The target is a TIGR03085 family metal-binding protein from Nesterenkonia, possibly just one domain of it. Its site spans a helix, neighbouring strands and an arginine-rich loop, and the binder is an antibody Fv.

Target sequence: MESTAARERHSLATALSQVSPDAPTLCEGWAARDLALHIVTRDRRPDALLSTQLPLLSGLGRRRLAPLEALSYDELVDRVAEGPGRGSPSSRRVVNDLMNSAEFYIHTEDVLRAQPAYSPQQKRPISEALRRKLWNQSTKTFFALAARKQRHRLTYRAPGFGPVTLGRRADPPAHIEGDVEDLVLWASGREGAAEVQLTAD

Starting binder: VH: QVQLQQPGAELVQPGTSVRLSCKASGYISTEDEMHWVKQRPGQGLEWIGEIYPGDGKTNYNEKFKTKATLTVDKSSSTAYMQLSSLTSEDSAVYYCTREKEFEEGFDYWGQGTLVTVSA VL: DIQMTQSPASLSASVGETVTITCRASGNVSLKVAWYQQKQGKSPQLLVYNTDDLADGVPSRFSGSESGTQYSLKINSLQPEDFGSYYCQHHLNTPLTFGSGTKLELK

Predicted structure:
Amino acid sequence: MESTAARERHSLATALSQVSPDAPTLCEGWAARDLALHIVTRDRRPDALLSTQLPLLSGLGRRRLAPLEALSYDELVDRVAEGPGRGSPSSRRVVNDLMNSAEFYIHTEDVLRAQPAYSPQQKRPISEALRRKLWNQSTKTFFALAARKQRHRLTYRAPGFGPVTLGRRADPPAHIEGDVEDLVLWASGREGAAEVQLTAD
Amino acid sequence: QVQLQQPGAELVQPGTSVRLSCKASGYISTEDEMHWVKQRPGQGLEWIGEIYPGDGKTNYNEKFKTKATLTVDKSSSTAYMQLSSLTSEDSAVYYCTREKEFEEGFDYWGQGTLVTVSA
Amino acid sequence: DIQMTQSPASLSASVGETVTITCRASGNVSLKVAWYQQKQGKSPQLLVYNTDDLADGVPSRFSGSESGTQYSLKINSLQPEDFGSYYCQHHLNTPLTFGSGTKLELK
Repeated sequence: MESTAARERHSLATALSQVSPDAPTLCEGWAARDLALHIVTRDRRPDALLSTQLPLLSGLGRRRLAPLEALSYDELVDRVAEGPGRGSPSSRRVVNDLMNSAEFYIHTEDVLRAQPAYSPQQKRPISEALRRKLWNQSTKTFFALAARKQRHRLTYRAPGFGPVTLGRRADPPAHIEGDVEDLVLWASGREGAAEVQLTAD
Repeated sequence: QVQLQQPGAELVQPGTSVRLSCKASGYISTEDEMHWVKQRPGQGLEWIGEIYPGDGKTNYNEKFKTKATLTVDKSSSTAYMQLSSLTSEDSAVYYCTREKEFEEGFDYWGQGTLVTVSA
Repeated sequence: DIQMTQSPASLSASVGETVTITCRASGNVSLKVAWYQQKQGKSPQLLVYNTDDLADGVPSRFSGSESGTQYSLKINSLQPEDFGSYYCQHHLNTPLTFGSGTKLELK
């Protein structure tokens, strides 16, 4: 059975295929090509990607990434859809399944919601299985980080889920309401693109 | 590994103050919360208060608000609790403990300091 | 303030038995309930947080659950090292109230 992460990977590839390489994304400083390259790099050369983030290894990491950076946009999008590739399939499929559905959901919306013509009426539907995964992953990561960054004791409310309160107990209480997927986008730094309602107590 | 080091015992006089220390070692970040807990002999656990090492902000159980003062010295990774106006009701073991960021319970505990207020 | 009403106060059991300890919260704690074990003369040790998340190094024979405002700690197939005192705690809002404790004794 195809995993939720695999289905969301295909959604990302489809979204990328429908825009130019220069199209904006919600990721500051990244056009669609940059986002596609990021995904392919994480799939195929995570070692090289980590190396570029370390000062002593950055030159080595860039050299290992040059072949991927030479691909055309269409080639990058094909590789996003393909995933980690043909190496050790079982270990690469395990790594792919561990890469969370939230990442692919968020990056798909980074493409879709950044386009000038996007409106909330065009919001794509998502499965209940994905909605539950987004909630469960976010209550352990994004929701807590966002509450601390906002300096609020935040109560997150979404239809179909029990409320979750996170943040420092010393911070003023507040409430944020919306669909799970919008709460996840808001908590991950995509505030302007998320349909949520934040209210102070 | 996180370790919280507390003195084993303090013998003090009624009406005085005492300052209990809790020295953290290992991987305690300024994002972790520190808590203090009281346990009288043969009795249960009482939460005293919390302190956020990053900015020193505190919350107290109202029962202890005039009894306990929590501070932290970030340079030495040491949390402190001062107990004032000691009475026999303050004779107890006092634990410091860490709450991992994201509210994941009190996962590391000091060995506790037995405070005895002499009669 | 939210009270945690813990029961039973004491419990006798044999090695190999399964036991359950409960706490009832007087209000909504949003699943922020922790369980601690304390052996005589020792510091408390975290077993469970957020109702059903096991702390690192805790054996899988321990589990937590909830039903409404009632929270439970279950210990399957008791081992000799499991005897001692157990405390629940909510960790939602201050004060972070503990239950009164359950002493688990060898029968």

Numbering runs sequentially along each chain, without an antibody numbering scheme. Binder residues are marked VH or VL, and unmarked residues belong to the target. All structures and outcomes here come from computer models, and none has been checked at the bench.

At the start, acidic VH side chains form salt bridges with Arg148, Arg153, Arg168 and Arg169. Arg169 also meets the third VL loop, while VH Phe102 rests against the helix at Ala144 and Leu145. Each step makes substitutions in the running best, initially this design, and is compared with it.

Do VH E33Y, VH K57G and VL L92N make this binder stickier to the target? No, it is predicted to be far less sticky. Originally, VH Glu33 pairs with Arg148 and Arg169, VH Lys57 lies against Ala170 near the like-charged Arg168, and VL Leu92 packs against Thr165. The variant has no reliable pose. Losing the acid is a plausible cause, but the substitutions cannot be separated.

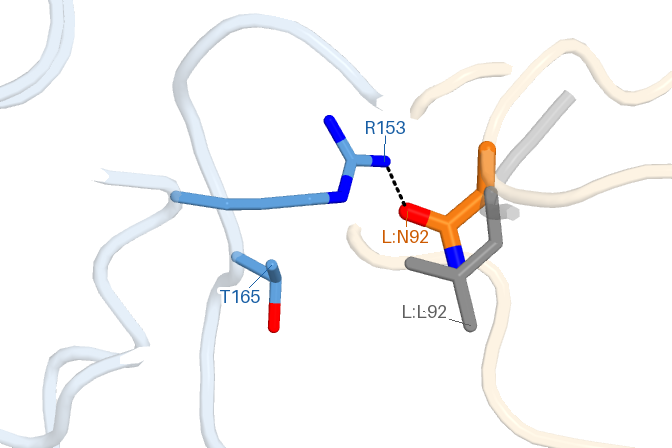
VL L92N beside Arg153 and Thr165, with the old side chain gray, the new one orange and target residues blue. Here and below, any dashes link polar atoms that lie close in one sampled model; some don't hold up in repeat predictions, and the text doesn't count them.

Does the variant with VH D55Y and VL L96I lose affinity? Yes, a large loss is predicted. Tyrosine cannot reproduce the salt bridge from VH Asp55 to Arg168, and isoleucine reshapes the surface that VL Leu96 offers Arg169. Either could matter, and the model cannot place this binder with confidence.

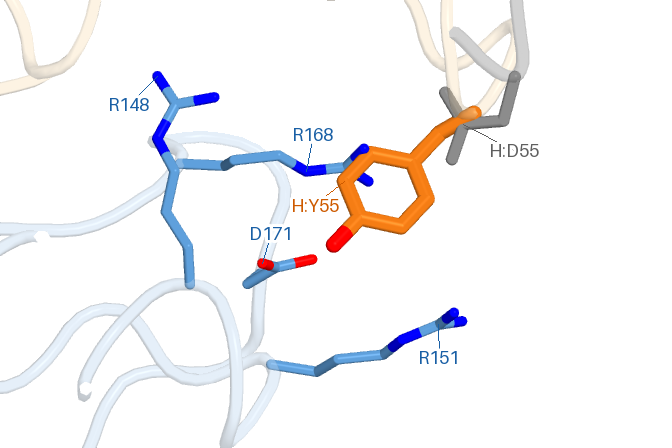
VH D55Y laid onto the earlier pose, with Arg148, Arg151, Arg168 and Asp171.

What happens to binding when the binder carries VL L92N and VL T94V? It probably stays level. VL Asn92 keeps the backbone hydrogen bonds to Arg153 and Arg169, and trades packing on Thr165 for another hydrogen bond to Arg153. VL Val94 leans on Arg169 as the similarly shaped threonine does. New contacts from the first VL loop to Pro163 and Val164 bring no clear benefit, so the starting design stays.

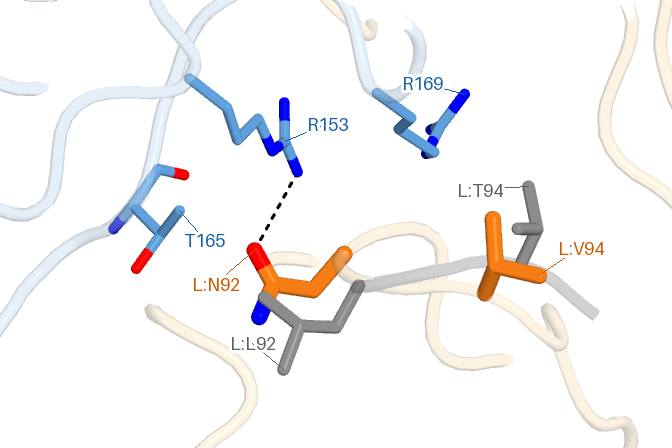
VL L92N and T94V with Arg153, Thr165 and Arg169.

Are VH Y52I, N59F and E103Y likely to strengthen binding? No, they probably weaken it greatly, and no convincing pose emerges. In the running best, VH Tyr52 hydrogen-bonds to the Arg169 backbone and packs against Arg168 and Ala170, with VH Asn59 also touching Ala170. VH Glu103, in the third heavy-chain loop, pairs with Arg153 and hydrogen-bonds to the Gly167 backbone. Removing a hydroxyl and a charge together may cost too much at this polar loop.

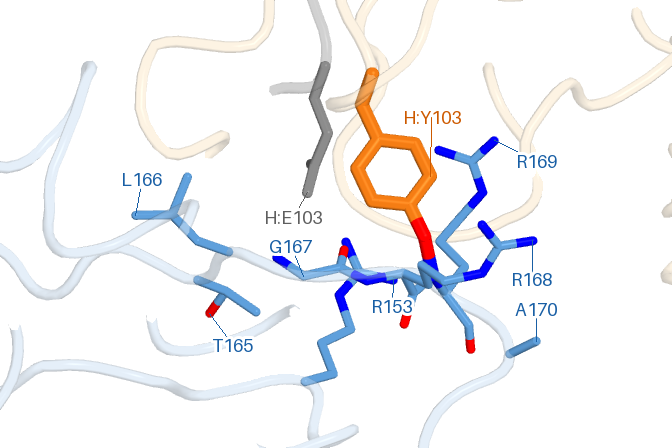
VH E103Y with Arg153 and the target stretch from Thr165 to Ala170.

Would VH E33D, E50D and E103W make the binder better? Probably not; it looks far worse, with no dependable pose. The aspartates keep their charge but may be too short to reach Arg169, as VH Glu33 and VH Glu50 do. Bulky, neutral tryptophan also removes the salt bridge from VH Glu103 to Arg153, so reach alone cannot be blamed.

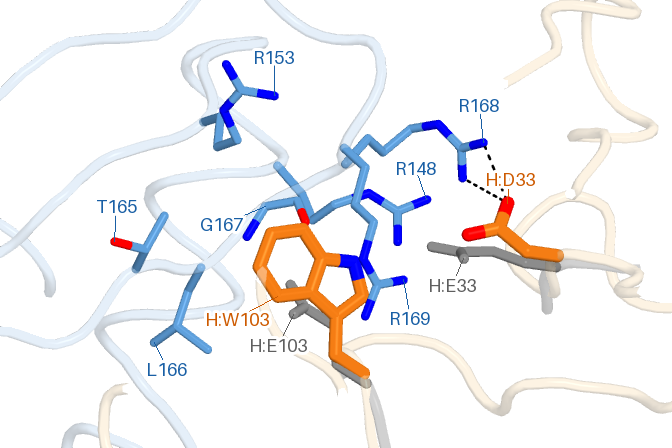
VH E103W and E33D with Arg148, Arg153 and Thr165 through Arg169.

Do VH E31D, VL S30D and VL K32S make the binder stickier? No, it is predicted to be about equally sticky. VH Asp31 keeps the salt bridge to Arg148 but loses the backbone hydrogen bond. VL Ser30 and VL Lys32 only graze the target, so there seems little to lose: the new aspartate brushes Pro163 and Thr165, and the new serine makes no lasting contact. None is kept.

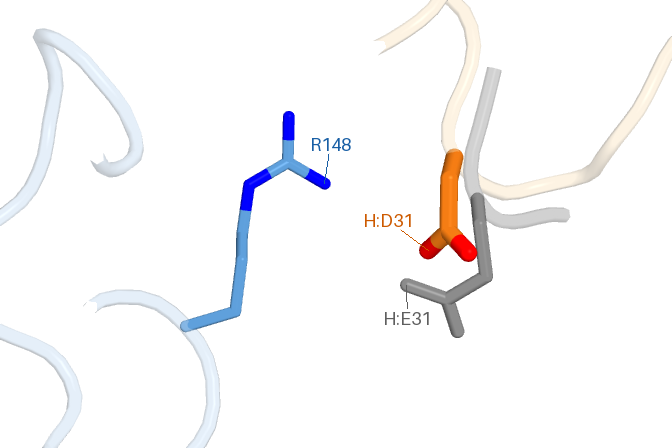
VH E31D beside Arg148.

Does the VL H91L variant lose affinity? No, predicted affinity is preserved. This position in the third VL loop hydrogen-bonds to Arg169 through its backbone, which leucine can do just as well. Elsewhere, VH Glu104 gains a salt bridge to Arg169, while VH Glu103 lets go of Arg153 and Gly167 and VH Glu31 loses its backbone bond to Arg148. The changes appear to balance, and the running best stands.

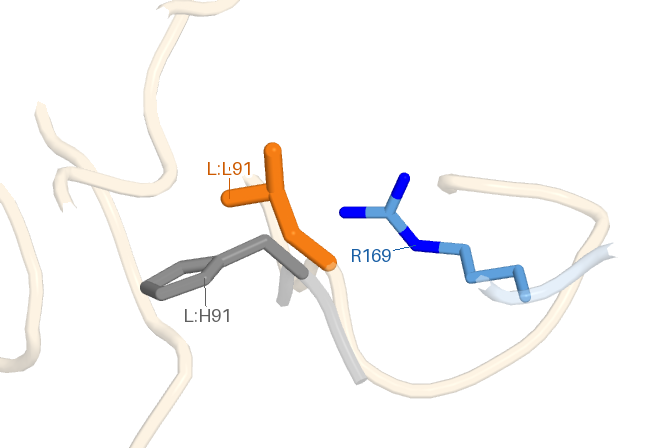
VL H91L beside Arg169.

What happens to binding with VL L96P? It probably deteriorates. VL Leu96 packs against Arg169, whereas the compact proline makes no steady contact. VL Thr94 also loses its hold on that arginine, and VH Glu31 its backbone bond to Arg148. Although VL Asn28 gains a hydrogen bond to Pro163, the likely cost in this design is poorer packing around Arg169.

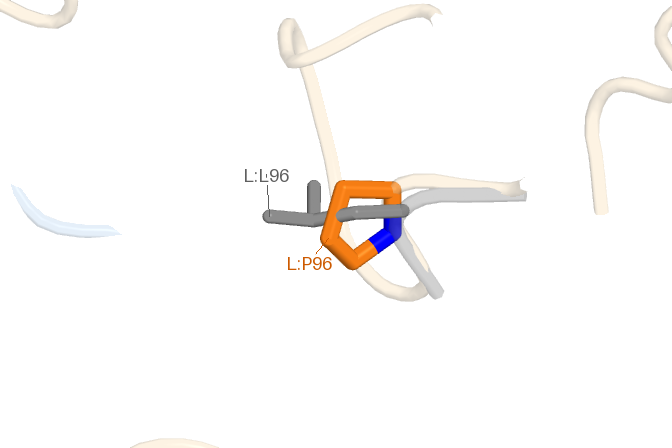
VL L96P, with the old binder laid onto the new pose and no target residue close enough to draw.

Is VL H91Y likely to strengthen binding? Yes, likely, and it becomes the running best. The backbone hydrogen bond to Arg169 is unchanged. The gains lie in the third VH loop, where VH Glu101 now packs against Arg148 and VH Phe102 against Thr141. The larger ring may nudge that neighbouring loop toward the helix, though its own contacts do not explain the improvement.

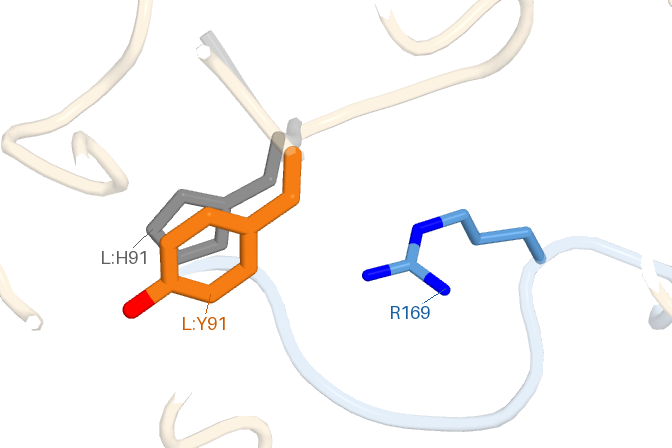
VL H91Y beside Arg169.

Would VH E104Y and VL L92N make the binder better? Probably not; it looks unchanged. VH Glu104 has no stable partner, while tyrosine there reaches the Lys140 backbone. VL Asn92 retains the backbone bond to Arg153 but loses the leucine's contacts with Arg169 and Thr165, and VL Thr94 slips off Arg169. Gains and losses seem to cancel, so neither substitution is carried forward.

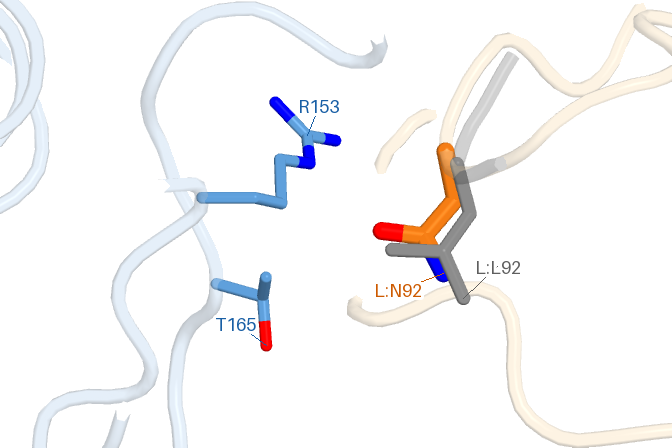
VL L92N with Arg153 and Thr165.

Do VH F102L and VL L96P make the binder stickier? No, the prediction is about the same, and the running best holds. VH Leu102 covers Thr141 and Leu145 as phenylalanine does, suggesting that this patch does not require an aromatic ring. VL Pro96 does pack against Arg169 this time, so its effect appears to depend on its surroundings. Arg148 exchanges VH Glu31 for VH Glu101 and VH Glu103.

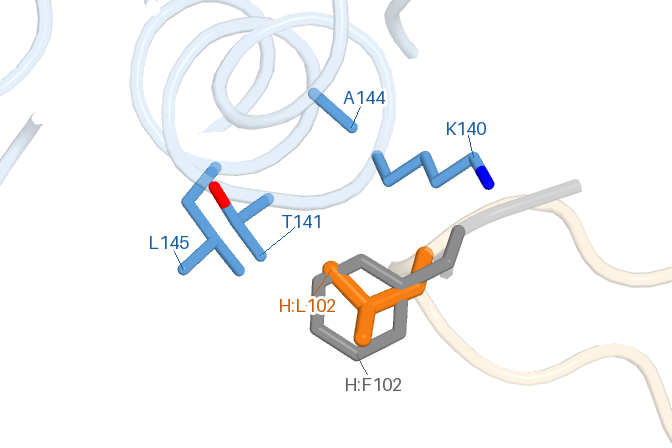
VH F102L with Lys140, Thr141, Ala144 and Leu145.

Does the variant with VH E50N, D55S and F102M lose affinity? Yes, it is predicted to. VH Glu50 pairs with Arg169, and VH Asp55 with Arg151 and Arg168, but their neutral replacements hold nothing steadily. VH Met102 leaves the Thr141 and Leu145 patch and merely skims Arg148. The pose shifts, and the salt bridges that form elsewhere apparently cannot make up for the lost charges and packing.

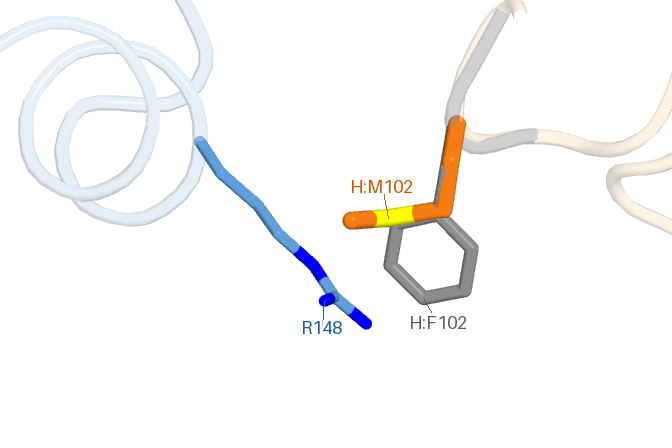
VH F102M near Arg148, with the old binder laid onto the new pose.

What happens to binding with VL K32R, L92N and T94V? It probably improves, giving a new running best. Where VL Lys32 hardly reaches Thr165 and Leu166, the longer arginine packs against Leu166 and hydrogen-bonds to the Thr139 backbone. VL Asn92 adds hydrogen bonds to Arg153 and the Thr165 backbone, and VL Val94 stays on Arg169. The first VL loop also engages Pro163 and Val164, while Arg148 switches from VH Glu31 to VH Glu103. Since L92N and T94V were neutral together, the arginine is an appealing explanation, but that earlier pair lacked VL Tyr91.

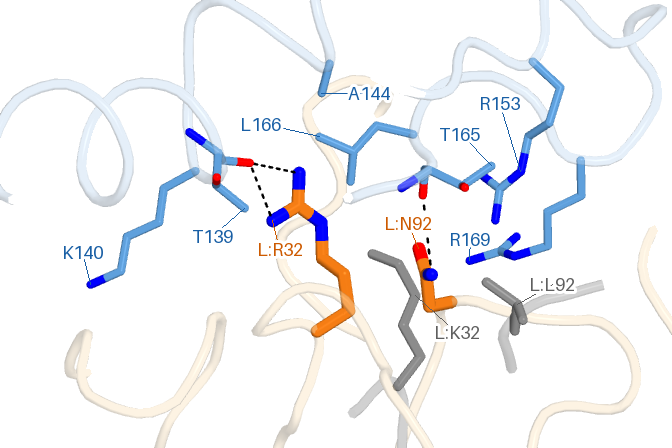
VL L92N and K32R with Thr139, Lys140, Ala144, Arg153, Thr165, Leu166 and Arg169.

Are VH E101A, VH E103G and VL S30N likely to strengthen binding? No, they probably weaken it a great deal. VH Ala101 loses the backbone bond to Arg148, and VH Gly103 gives up both the salt bridge to Arg148 and the bond to Gly167. VL Ser30 fits against Val164 and bonds to the Thr165 backbone, whereas the larger asparagine only grazes the area. VL contacts with Thr139 and Lys140 also go, suggesting that both chains loosen.

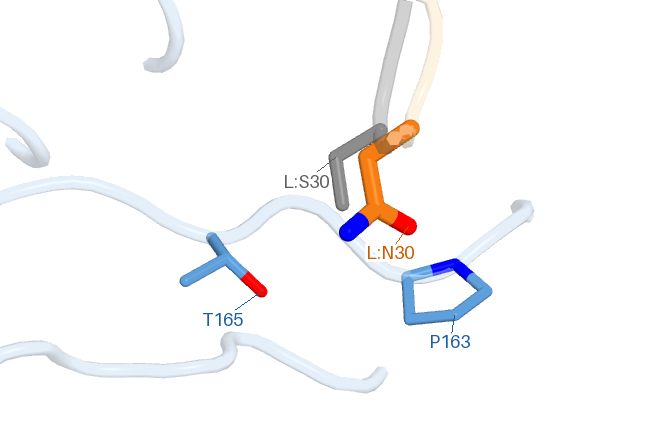
VL S30N near Pro163 and Thr165, with the old binder laid onto the new pose.

Would VH E103I and VL R32K make the binder better? Probably not; it looks far worse. VH Ile103 cannot pair with Arg148 or bond to Gly167, and only brushes Leu166. VL Lys32 keeps the positive charge but loses the arginine's hold on Thr139 and Leu166. Every variant replacing VH Glu103 has fared badly, which points to that acid, although it has never been changed alone.

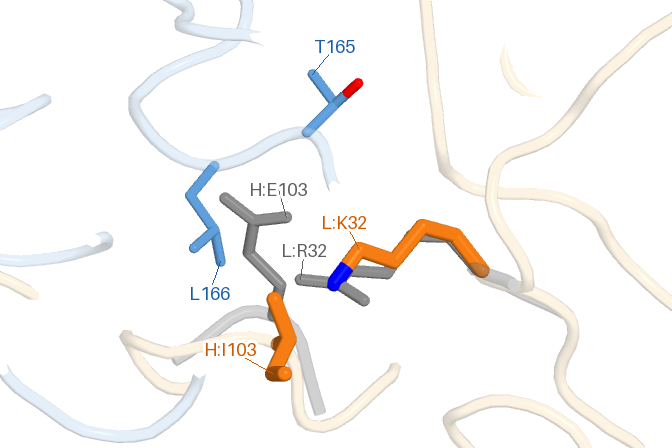
VH E103I and VL R32K near Thr165 and Leu166, with the old binder laid onto the new pose.

Do VL T51V and VL Y91H make the binder stickier? Yes, it is predicted to be stickier, and this is the new running best. VL position 51, in the second loop, has no steady target contact before or after, and the restored VL His91 keeps the backbone bond to Arg169. VL Asn93 picks up a hydrogen bond to Arg153 as VL Asn92 drops one, and VH Glu31 regains its backbone bond to Arg148. These contacts do not clearly explain the gain, and tyrosine's earlier advantage may depend on context.

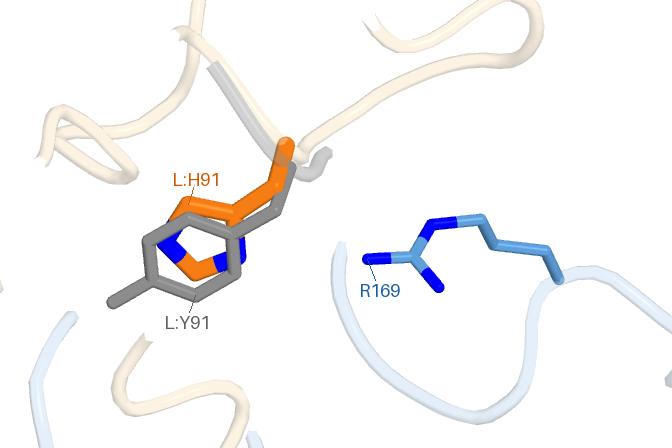
VL Y91H beside Arg169.

Does the variant with VL S30D, R32L and V94S lose affinity? Yes, the predicted loss is large, and no trustworthy pose is found. Leucine cannot donate the hydrogen bond that VL Arg32 makes to Thr139, aspartate brings charge to the fit of VL Ser30 against Val164, and serine offers Arg169 less surface than VL Val94. S30D was tolerated earlier, when that loop scarcely touched the target, so it may now have less room, but no single cause is isolated.

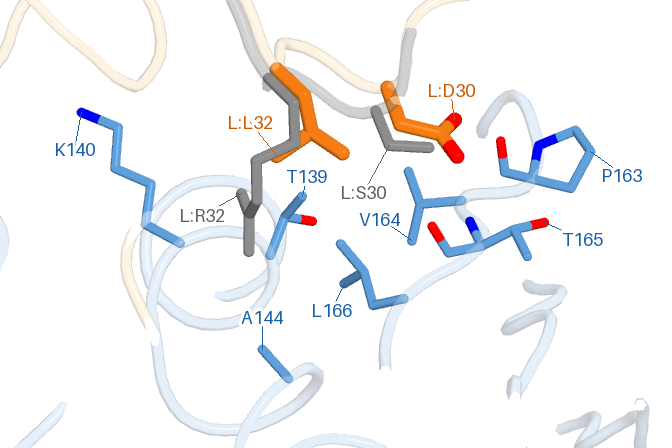
VL S30D and R32L laid onto the earlier pose, with Thr139, Lys140, Ala144 and Pro163 through Leu166.

The best design overall carries VL K32R, T51V, L92N and T94V, with VL position 91 back at histidine and VH unchanged. It is predicted to bind far better than the start, with a confidently modelled interface.

Final binder: VH: QVQLQQPGAELVQPGTSVRLSCKASGYISTEDEMHWVKQRPGQGLEWIGEIYPGDGKTNYNEKFKTKATLTVDKSSSTAYMQLSSLTSEDSAVYYCTREKEFEEGFDYWGQGTLVTVSA VL: DIQMTQSPASLSASVGETVTITCRASGNVSLRVAWYQQKQGKSPQLLVYNVDDLADGVPSRFSGSESGTQYSLKINSLQPEDFGSYYCQHHNNVPLTFGSGTKLELK

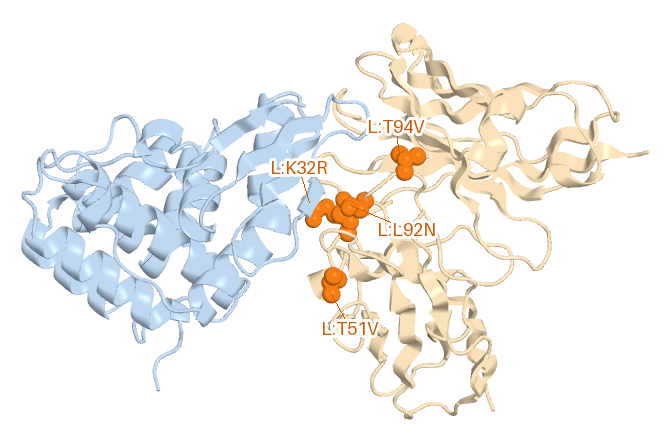
The final complex, with the target pale blue, the binder pale orange and side chains that differ from the start as orange spheres.

For this target, the predictions favor an acidic VH facing the arginines: VH Glu31 and Glu33 at Arg148, VH Glu50 and Glu99 at Arg169, VH Asp55 at Arg168, and VH Glu103 at Arg153 and Gly167. They also favor keeping VH Tyr52 against the arginine-rich loop and a hydrophobic side chain, phenylalanine or leucine, at VH position 102 against Leu145.

On the light chain, the models prefer a broad grip on the helix and strand. That means small, polar VL Ser30 at Val164 and Thr165, long VL Arg32 reaching Thr139 and Leu166, and VL Asn92 and Asn93 hydrogen-bonding around Arg153, with VL Asp52 and Asp53 pairing with Lys140. VL Val94 and Leu96 supply packing around Arg169, while VL position 91 binds through its backbone and accepts several side chains.

The changes to avoid are those that neutralize the central VH acids, especially VH Glu103, strip packing from Arg169, or shorten VL Arg32 once it is engaged. Most were tried in combination, so the predictions support this overall pattern more firmly than any single substitution.